Target, an SRPBCC domain-containing protein from Roseibium sp.: MTLEKSVSIAVTSNAVFNALTSPQEIVKHFPFEAVTSDCREDGEITFQGAVNGVPFTDYGRITRFEPGKAFAYRYWSTNHGTERRPENELEVRYEIVAGQDQTHLKVVQDRISSPDYFDMMNTAWDHLLGALKQNLESRS

Starting design, a 63-residue minibinder: LSPEVQRLLDEMEALFKEFPELSIPREGIVAVQGIIESPDGKEFLRNLLPVVKRLAAEKRAAQ

In silico complex, binder last:
Amino acid sequence: MTLEKSVSIAVTSNAVFNALTSPQEIVKHFPFEAVTSDCREDGEITFQGAVNGVPFTDYGRITRFEPGKAFAYRYWSTNHGTERRPENELEVRYEIVAGQDQTHLKVVQDRISSPDYFDMMNTAWDHLLGALKQNLESRS
Amino acid sequence: LSPEVQRLLDEMEALFKEFPELSIPREGIVAVQGIIESPDGKEFLRNLLPVVKRLAAEKRAAQ
């Protein structure tokens, strides 16, 4: 199953790209406590955080890294309840298109095998993108 | 956290400790942590707990 969401954000495409890719930016917009990233295609990216005091780690490999245009990674999470194997990985892809007065962001989450996971994340992405939009637009 | 949100999170975490393979819903909870005390965040948690309980009951029955 594939999940797709879009949002328009009244900032530059580079500002959106940095918010999605820079470890210092990611922790401001997404509910992670720490991020490490090689910041390059075929590099590693790791997201760390906690839910109700229980730590988790997302282990990722960057598959696209195109400044101002695209960012994608495959990942596995200690939250997934699966063994850490390539067949159990999910994928997130961001596509960024600069408009005249705003930037259009599309997110795709792919390789979803569970309808329950799909329904959960379908709601959750609306909130993640809304928070990102609010945070970036409030900087003006 | 409000008492309702804390109770919902604690109930789910107890089930995740009993059956670690059921921890996938944590990712959804992470995703909504910024709005967890809002009406939408609370509704998300209220809808999620019954799913975790059903899956835990299935695992117990299989033991």

The site spans the target's strand and loop residues from A50 to F56, a loop carrying N79 and H80, and a helical face from D116 to L128. Binder helix 2 sits centrally, helix 1 reaches target N52, and helix 3 lies against the helical face. All structures and binding effects here are computed and would need confirming by experiment. Each step mutates the current lead, initially the starting design.

For variant Q33L/D40T, predicted target affinity is far lower than the current lead's. Binder loop residue Q33 hydrogen-bonds to the backbone of target A50, which a leucine side chain cannot do, while D40 in helix 3 rests against target H127. The variant has no reliable pose, and either mutation could be responsible.

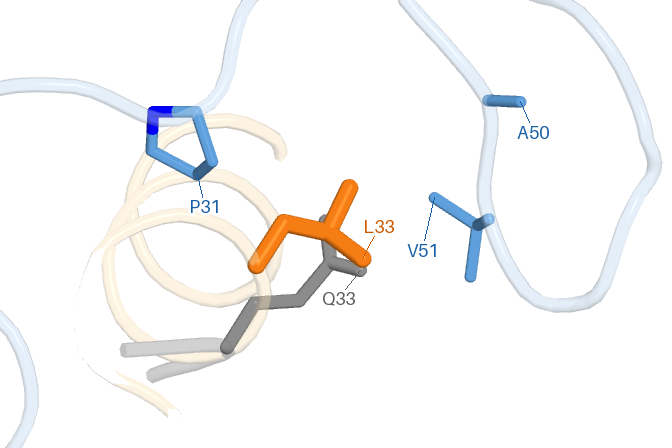
Q33L near target P31, A50 and V51, with the old side chain gray, the new one orange and target residues blue. Here and below, any dashes link polar atoms that lie close in one sampled model; the text goes by what most predictions agree on, which may be fewer bonds.

E13Q with I35D: a much worse predicted binder. E13 in helix 1 only grazes target N52 and V54, whereas binder loop residue I35 lies against target H127. Trading that hydrophobic contact for a carboxylate may be the costlier change, but the complex is too uncertain to tell.

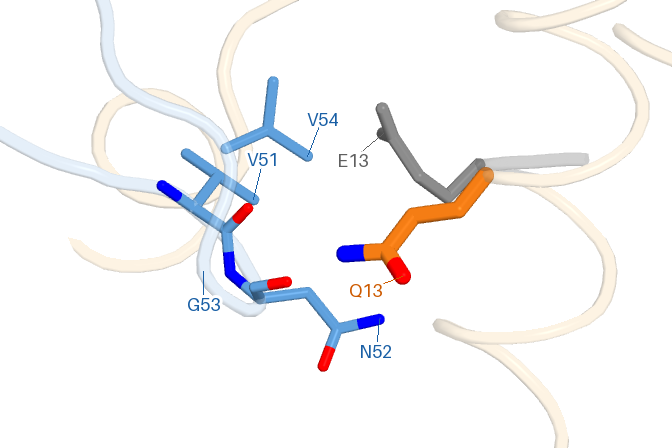
E13Q laid onto the earlier pose, near target N52 and V54.

I24M with R26Y has, as its computed consequence for complex formation, a large loss. In helix 2, I24 shares a backbone hydrogen bond with target N79 and contacts target H80 and Y117, while binder R26 also leans on N79. Reshaping both side chains may disturb the fit to this loop, though no dependable pose emerges.

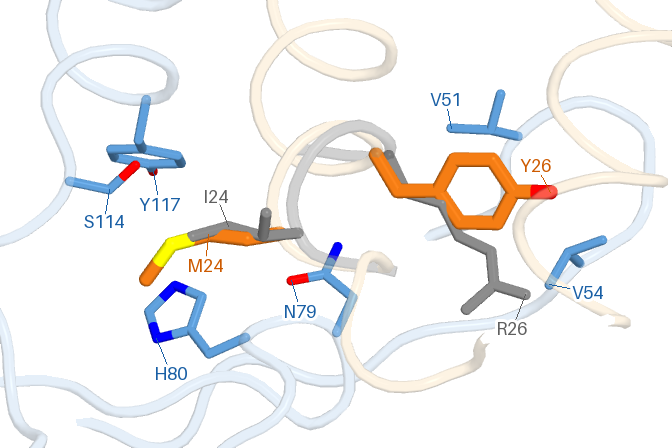
I24M and R26Y with target V51, N79, H80 and Y117.

Predicted binding under E13P and S23I is severely impaired. Both original side chains are peripheral, with S23 in helix 2 just brushing target N79 and G81, and the variant cannot be placed reliably. Proline may distort helix 1, but its effect is not isolated.

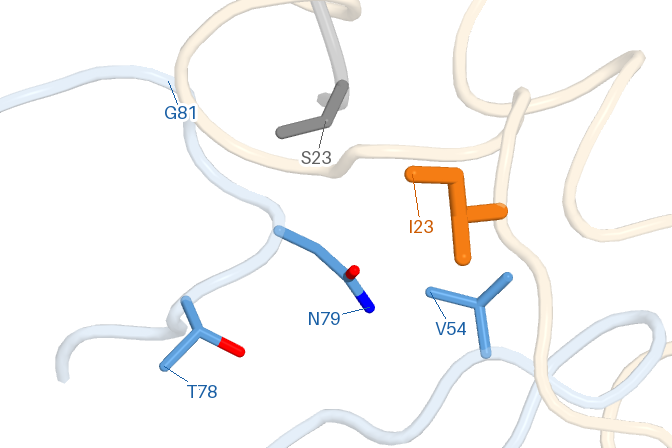
S23I laid onto the earlier pose, near target T78, N79 and G81.

Variant E21Q/I24K has far lower modelled affinity than the current lead. In helix 2, E21 scarcely reaches target G81, while I24 sits against target H80 and Y117. A positive charge may be poorly accommodated beside those rings, although there is no trustworthy pose to check.

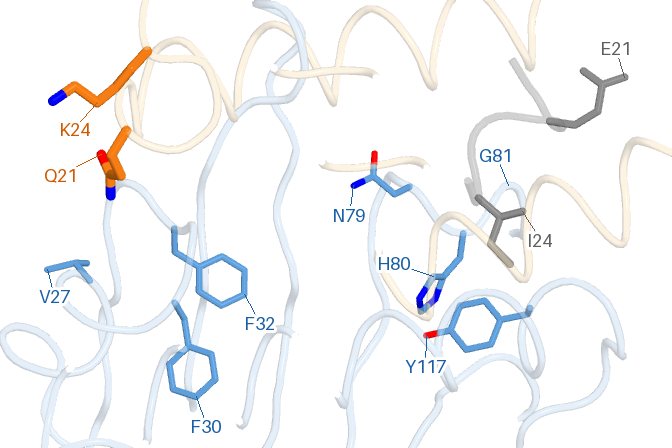
I24K and E21Q laid onto the earlier pose, with target N79, H80, G81 and Y117.

L9I with V32E: a far worse binder, by prediction. L9 in helix 1 contacts target N52, and V32 in helix 2 contacts target A124. Glutamate beside that nonpolar residue could be costly to strip of water, and branched isoleucine may fit differently from leucine. The new contacts are unresolved.

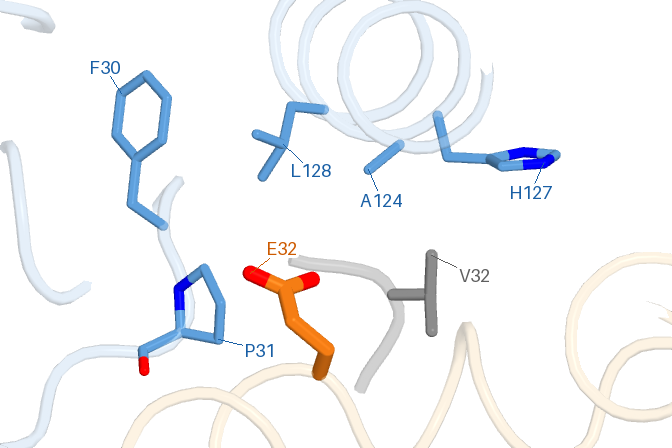
V32E laid onto the earlier pose, with target P31, A124, H127 and L128.

V30L with Q33F brings a large computed loss in complex formation. Binder V30 in helix 2 nestles among target P31, V51 and F56, where leucine may be too long. Phenylalanine also cannot replace glutamine as a hydrogen-bond partner for target A50. No convincing pose results, and the starting design remains the current lead.

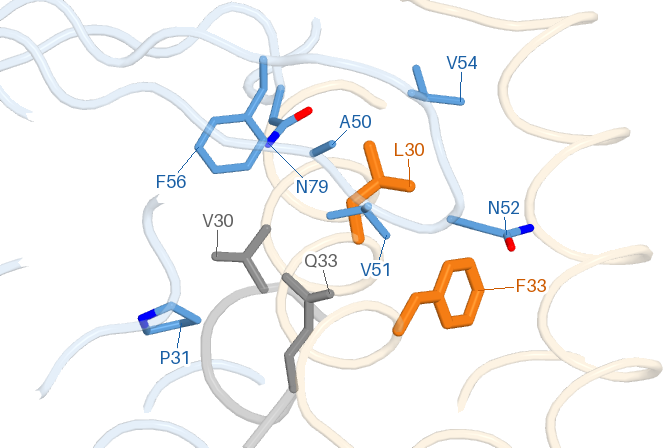
V30L and Q33F laid onto the earlier pose, with target P31, A50, V51 and F56.

Predicted binding under E27D and V51R is greatly improved, and both mutations are carried forward. In helix 2, the shorter D27 keeps hydrogen bonds to target H80 and Y117, gives up target Y75, and no longer sits near the like charge of target D58. In helix 3, binder V51 merely touches target D116, whereas R51 forms salt bridges with target D116 and D119. Better charge matching is a plausible explanation, but neither mutation is tested alone.

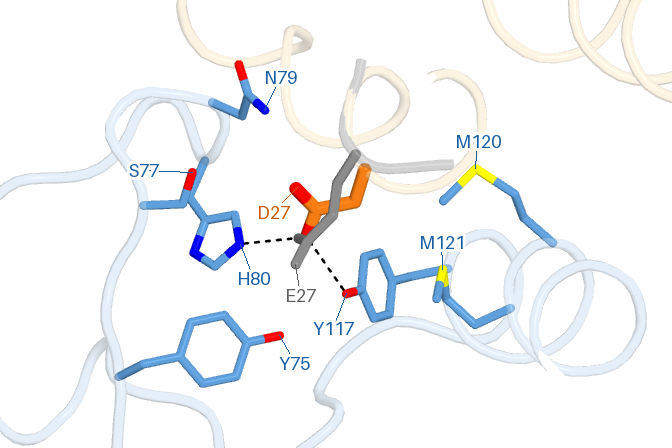
E27D with target Y75, N79, H80 and Y117.

For variant P25F/P39E, predicted target affinity is far higher, making it the current lead. P25 in helix 2 hardly reaches target M120, but F25 lies against target D116, Y117 and M120. Neighboring binder residues R26 and D27 gain hydrogen bonds to target N79. Position 39 in helix 3 has no persistent contact before or after, so the aromatic packing is the likelier cause, though removing either proline could also help its helix.

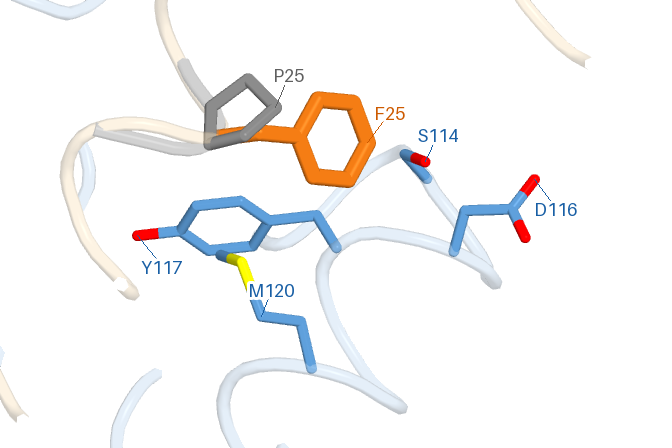
P25F with target S114, D116, Y117 and M120.

D27L with D40S: a worse predicted binder. Binder L27 touches target S77, N79 and Y117 but forfeits the aspartate's hydrogen bonds to target N79, H80 and Y117. Binder S40 nearly loses target H127. The polar surroundings of position 27 seem to favor a hydrogen-bond acceptor, though both losses may count.

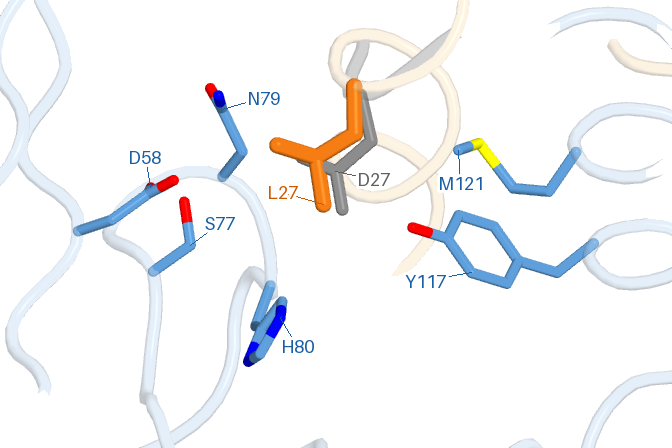
D27L with target S77, N79, H80 and Y117.

The modelled consequence of F25V with R51K for complex formation is a loss. Binder V25 retains target M120 but no longer reaches D116 or Y117, and binder K51 only skims the acidic pair that arginine bridges. Binder R26 also loses its hydrogen bond to target N79. Reduced reach at either mutated position could explain the decline.

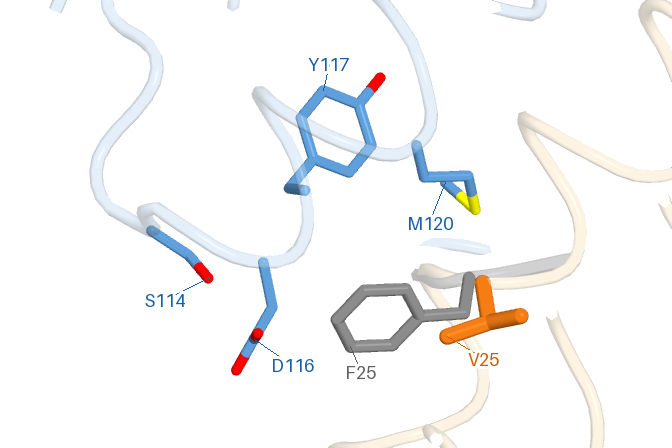
F25V with target D116, Y117 and M120.

Expected binding under E13K and D40E is roughly preserved, so the current lead stands. Binder K13 keeps the lead's contact with target V54 and adds a hydrogen bond to the backbone of target N52, while binder E40 stays against target H127. Loss of the hydrogen bond from binder R26 to target N79 may offset the addition.

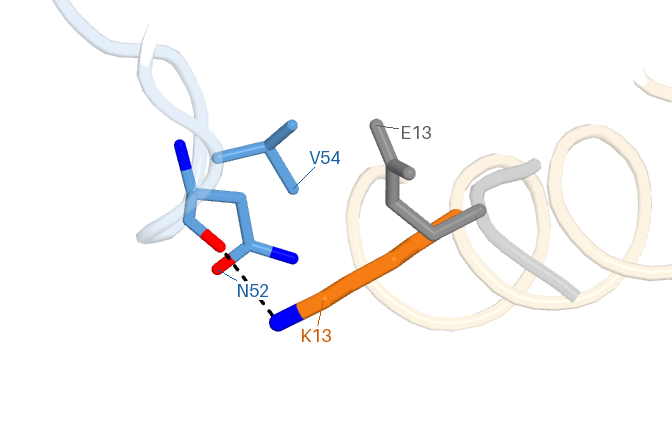
E13K with target N52 and V54.

Variant E13R/I24T has predicted affinity similar to the current lead's and is not kept. Binder R13, like lysine, bonds to the backbone of target N52 without evident benefit. Binder T24 maintains the backbone hydrogen bond with target N79 and the contacts with H80 and Y117, suggesting that these do not require isoleucine.

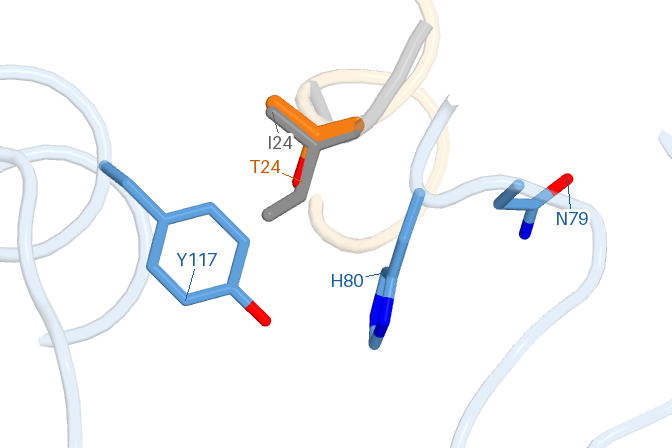
I24T with target N79, H80 and Y117.

L1F with D10M: essentially no change in predicted binding. At the binder's N-terminus, F1 gains a contact with target N52, but helix 1 loses its hydrogen bonds to that residue from positions 6 and 10, along with its contact with target V54. These changes may cancel or simply matter little.

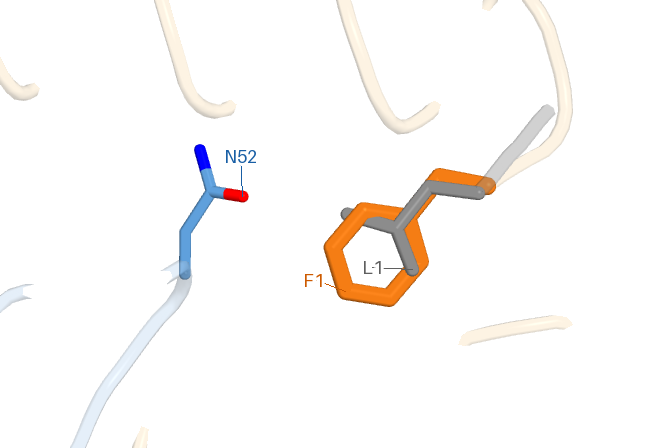
L1F with target N52.

D10N with I24E makes no appreciable difference to computed complex formation. Binder N10 still hydrogen-bonds to target N52, so the negative charge appears dispensable. Binder E24 preserves isoleucine's contacts with target N79, H80 and Y117. Charge at position 24 is therefore tolerable in this lead, although the earlier lysine variant, with another partner mutation and background, fares badly.

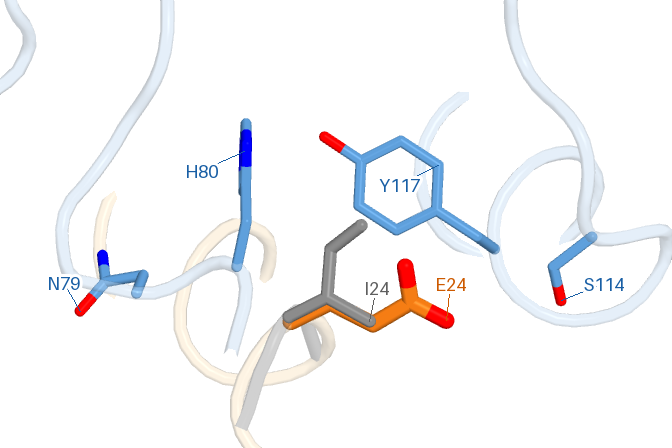
I24E with target N79, H80, S114 and Y117.

Modelled binding under Q6T and A31M is about the same. Binder T6 drops glutamine's hydrogen bond to target N52. In helix 2, M31 extends alanine's contact with target L128 to target M121, A124 and W125. There seems to be room for a longer hydrophobic side chain, but the pair yields no net advantage.

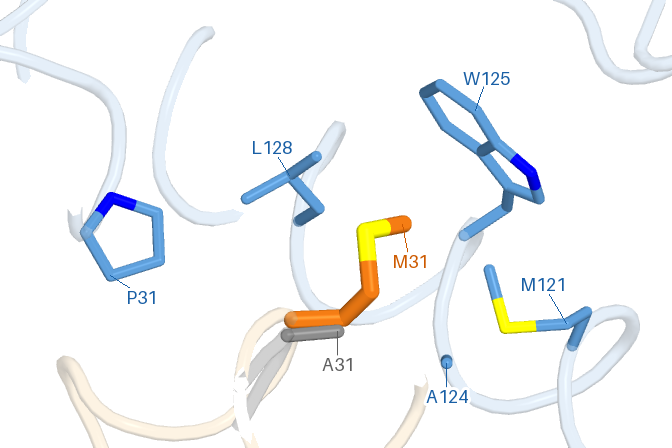
A31M with target M121, A124, W125 and L128.

For variant P20T/L55R, computed affinity is similar to the current lead's. Position 20 in helix 2 only grazes target G81 either way. In helix 3, R55 keeps leucine's contact with target D116 and adds a salt bridge to it, plus a hydrogen bond to target S114. Binder R51 and R54 already pair with D116, so another arginine may be redundant.

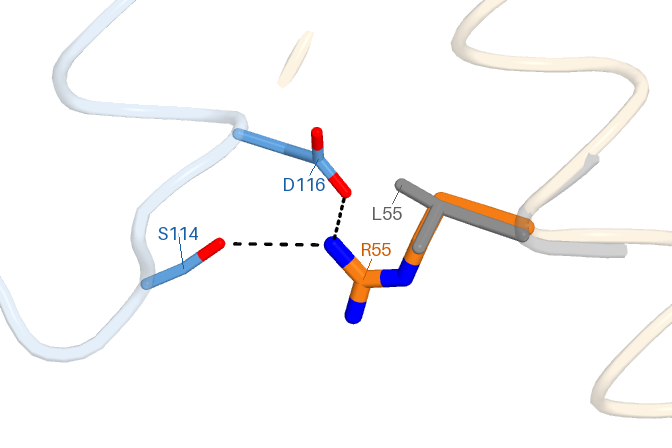
L55R with target S114 and D116.

D27E with R51M: little change in predicted binding, and the current lead stays. Binder E27 trades a hydrogen bond with target N79 for one with Y75 and again approaches target D58. Binder M51 touches target D116 but has no salt bridges. The contacts do not explain this tolerance, which cautions against treating either D27 or R51 as essential once F25 and E39 are present.

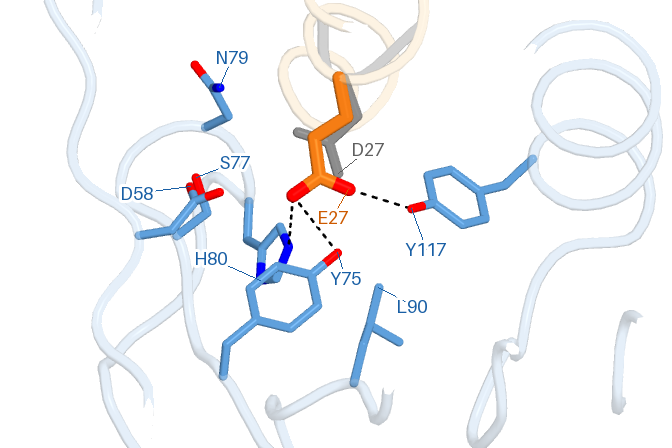
D27E with target D58, Y75, N79, H80 and Y117.

The best design carries E27D, V51R, P25F and P39E. It has a confidently modelled interface and is predicted to bind far better than the start.

Final sequence: LSPEVQRLLDEMEALFKEFPELSIFRDGIVAVQGIIESEDGKEFLRNLLPRVKRLAAEKRAAQ

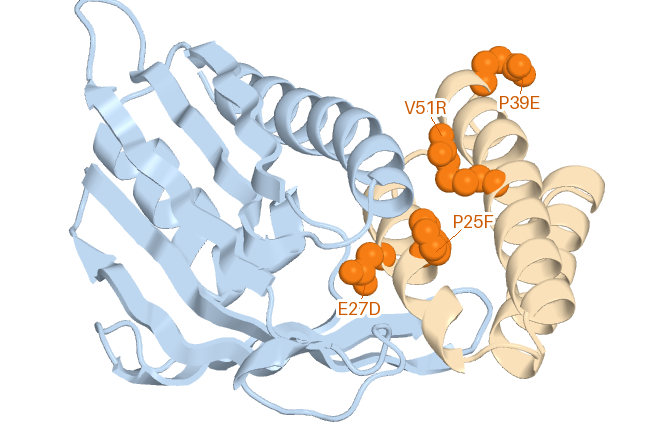
The final complex, with the target pale blue, the binder pale orange and side chains that differ from the start as orange spheres.

The predictions favor an interface centered on binder helix 2, with an aromatic side chain at position 25 against target D116, Y117 and M120, and a carboxylate at 27 bonding to target H80 and Y117. Binder position 24 holds target N79 through its backbone and accepts isoleucine, threonine or glutamate in the improved design. On helix 3, F44 and L48 cover target M120, and arginine at 51 suits the acidic target D116 and D119, although methionine is tolerated alongside E27. Extra contacts from binder positions 13, 31 and 55 bring no clear predicted gain in the pairs tried.

The predictions disfavor variants that shrink binder F25 or make position 27 nonpolar. They also argue against acidic replacements for binder V32 and I35, hydrophobic replacements for Q33, and proline within helix 1, though each of these warnings rests on paired mutations.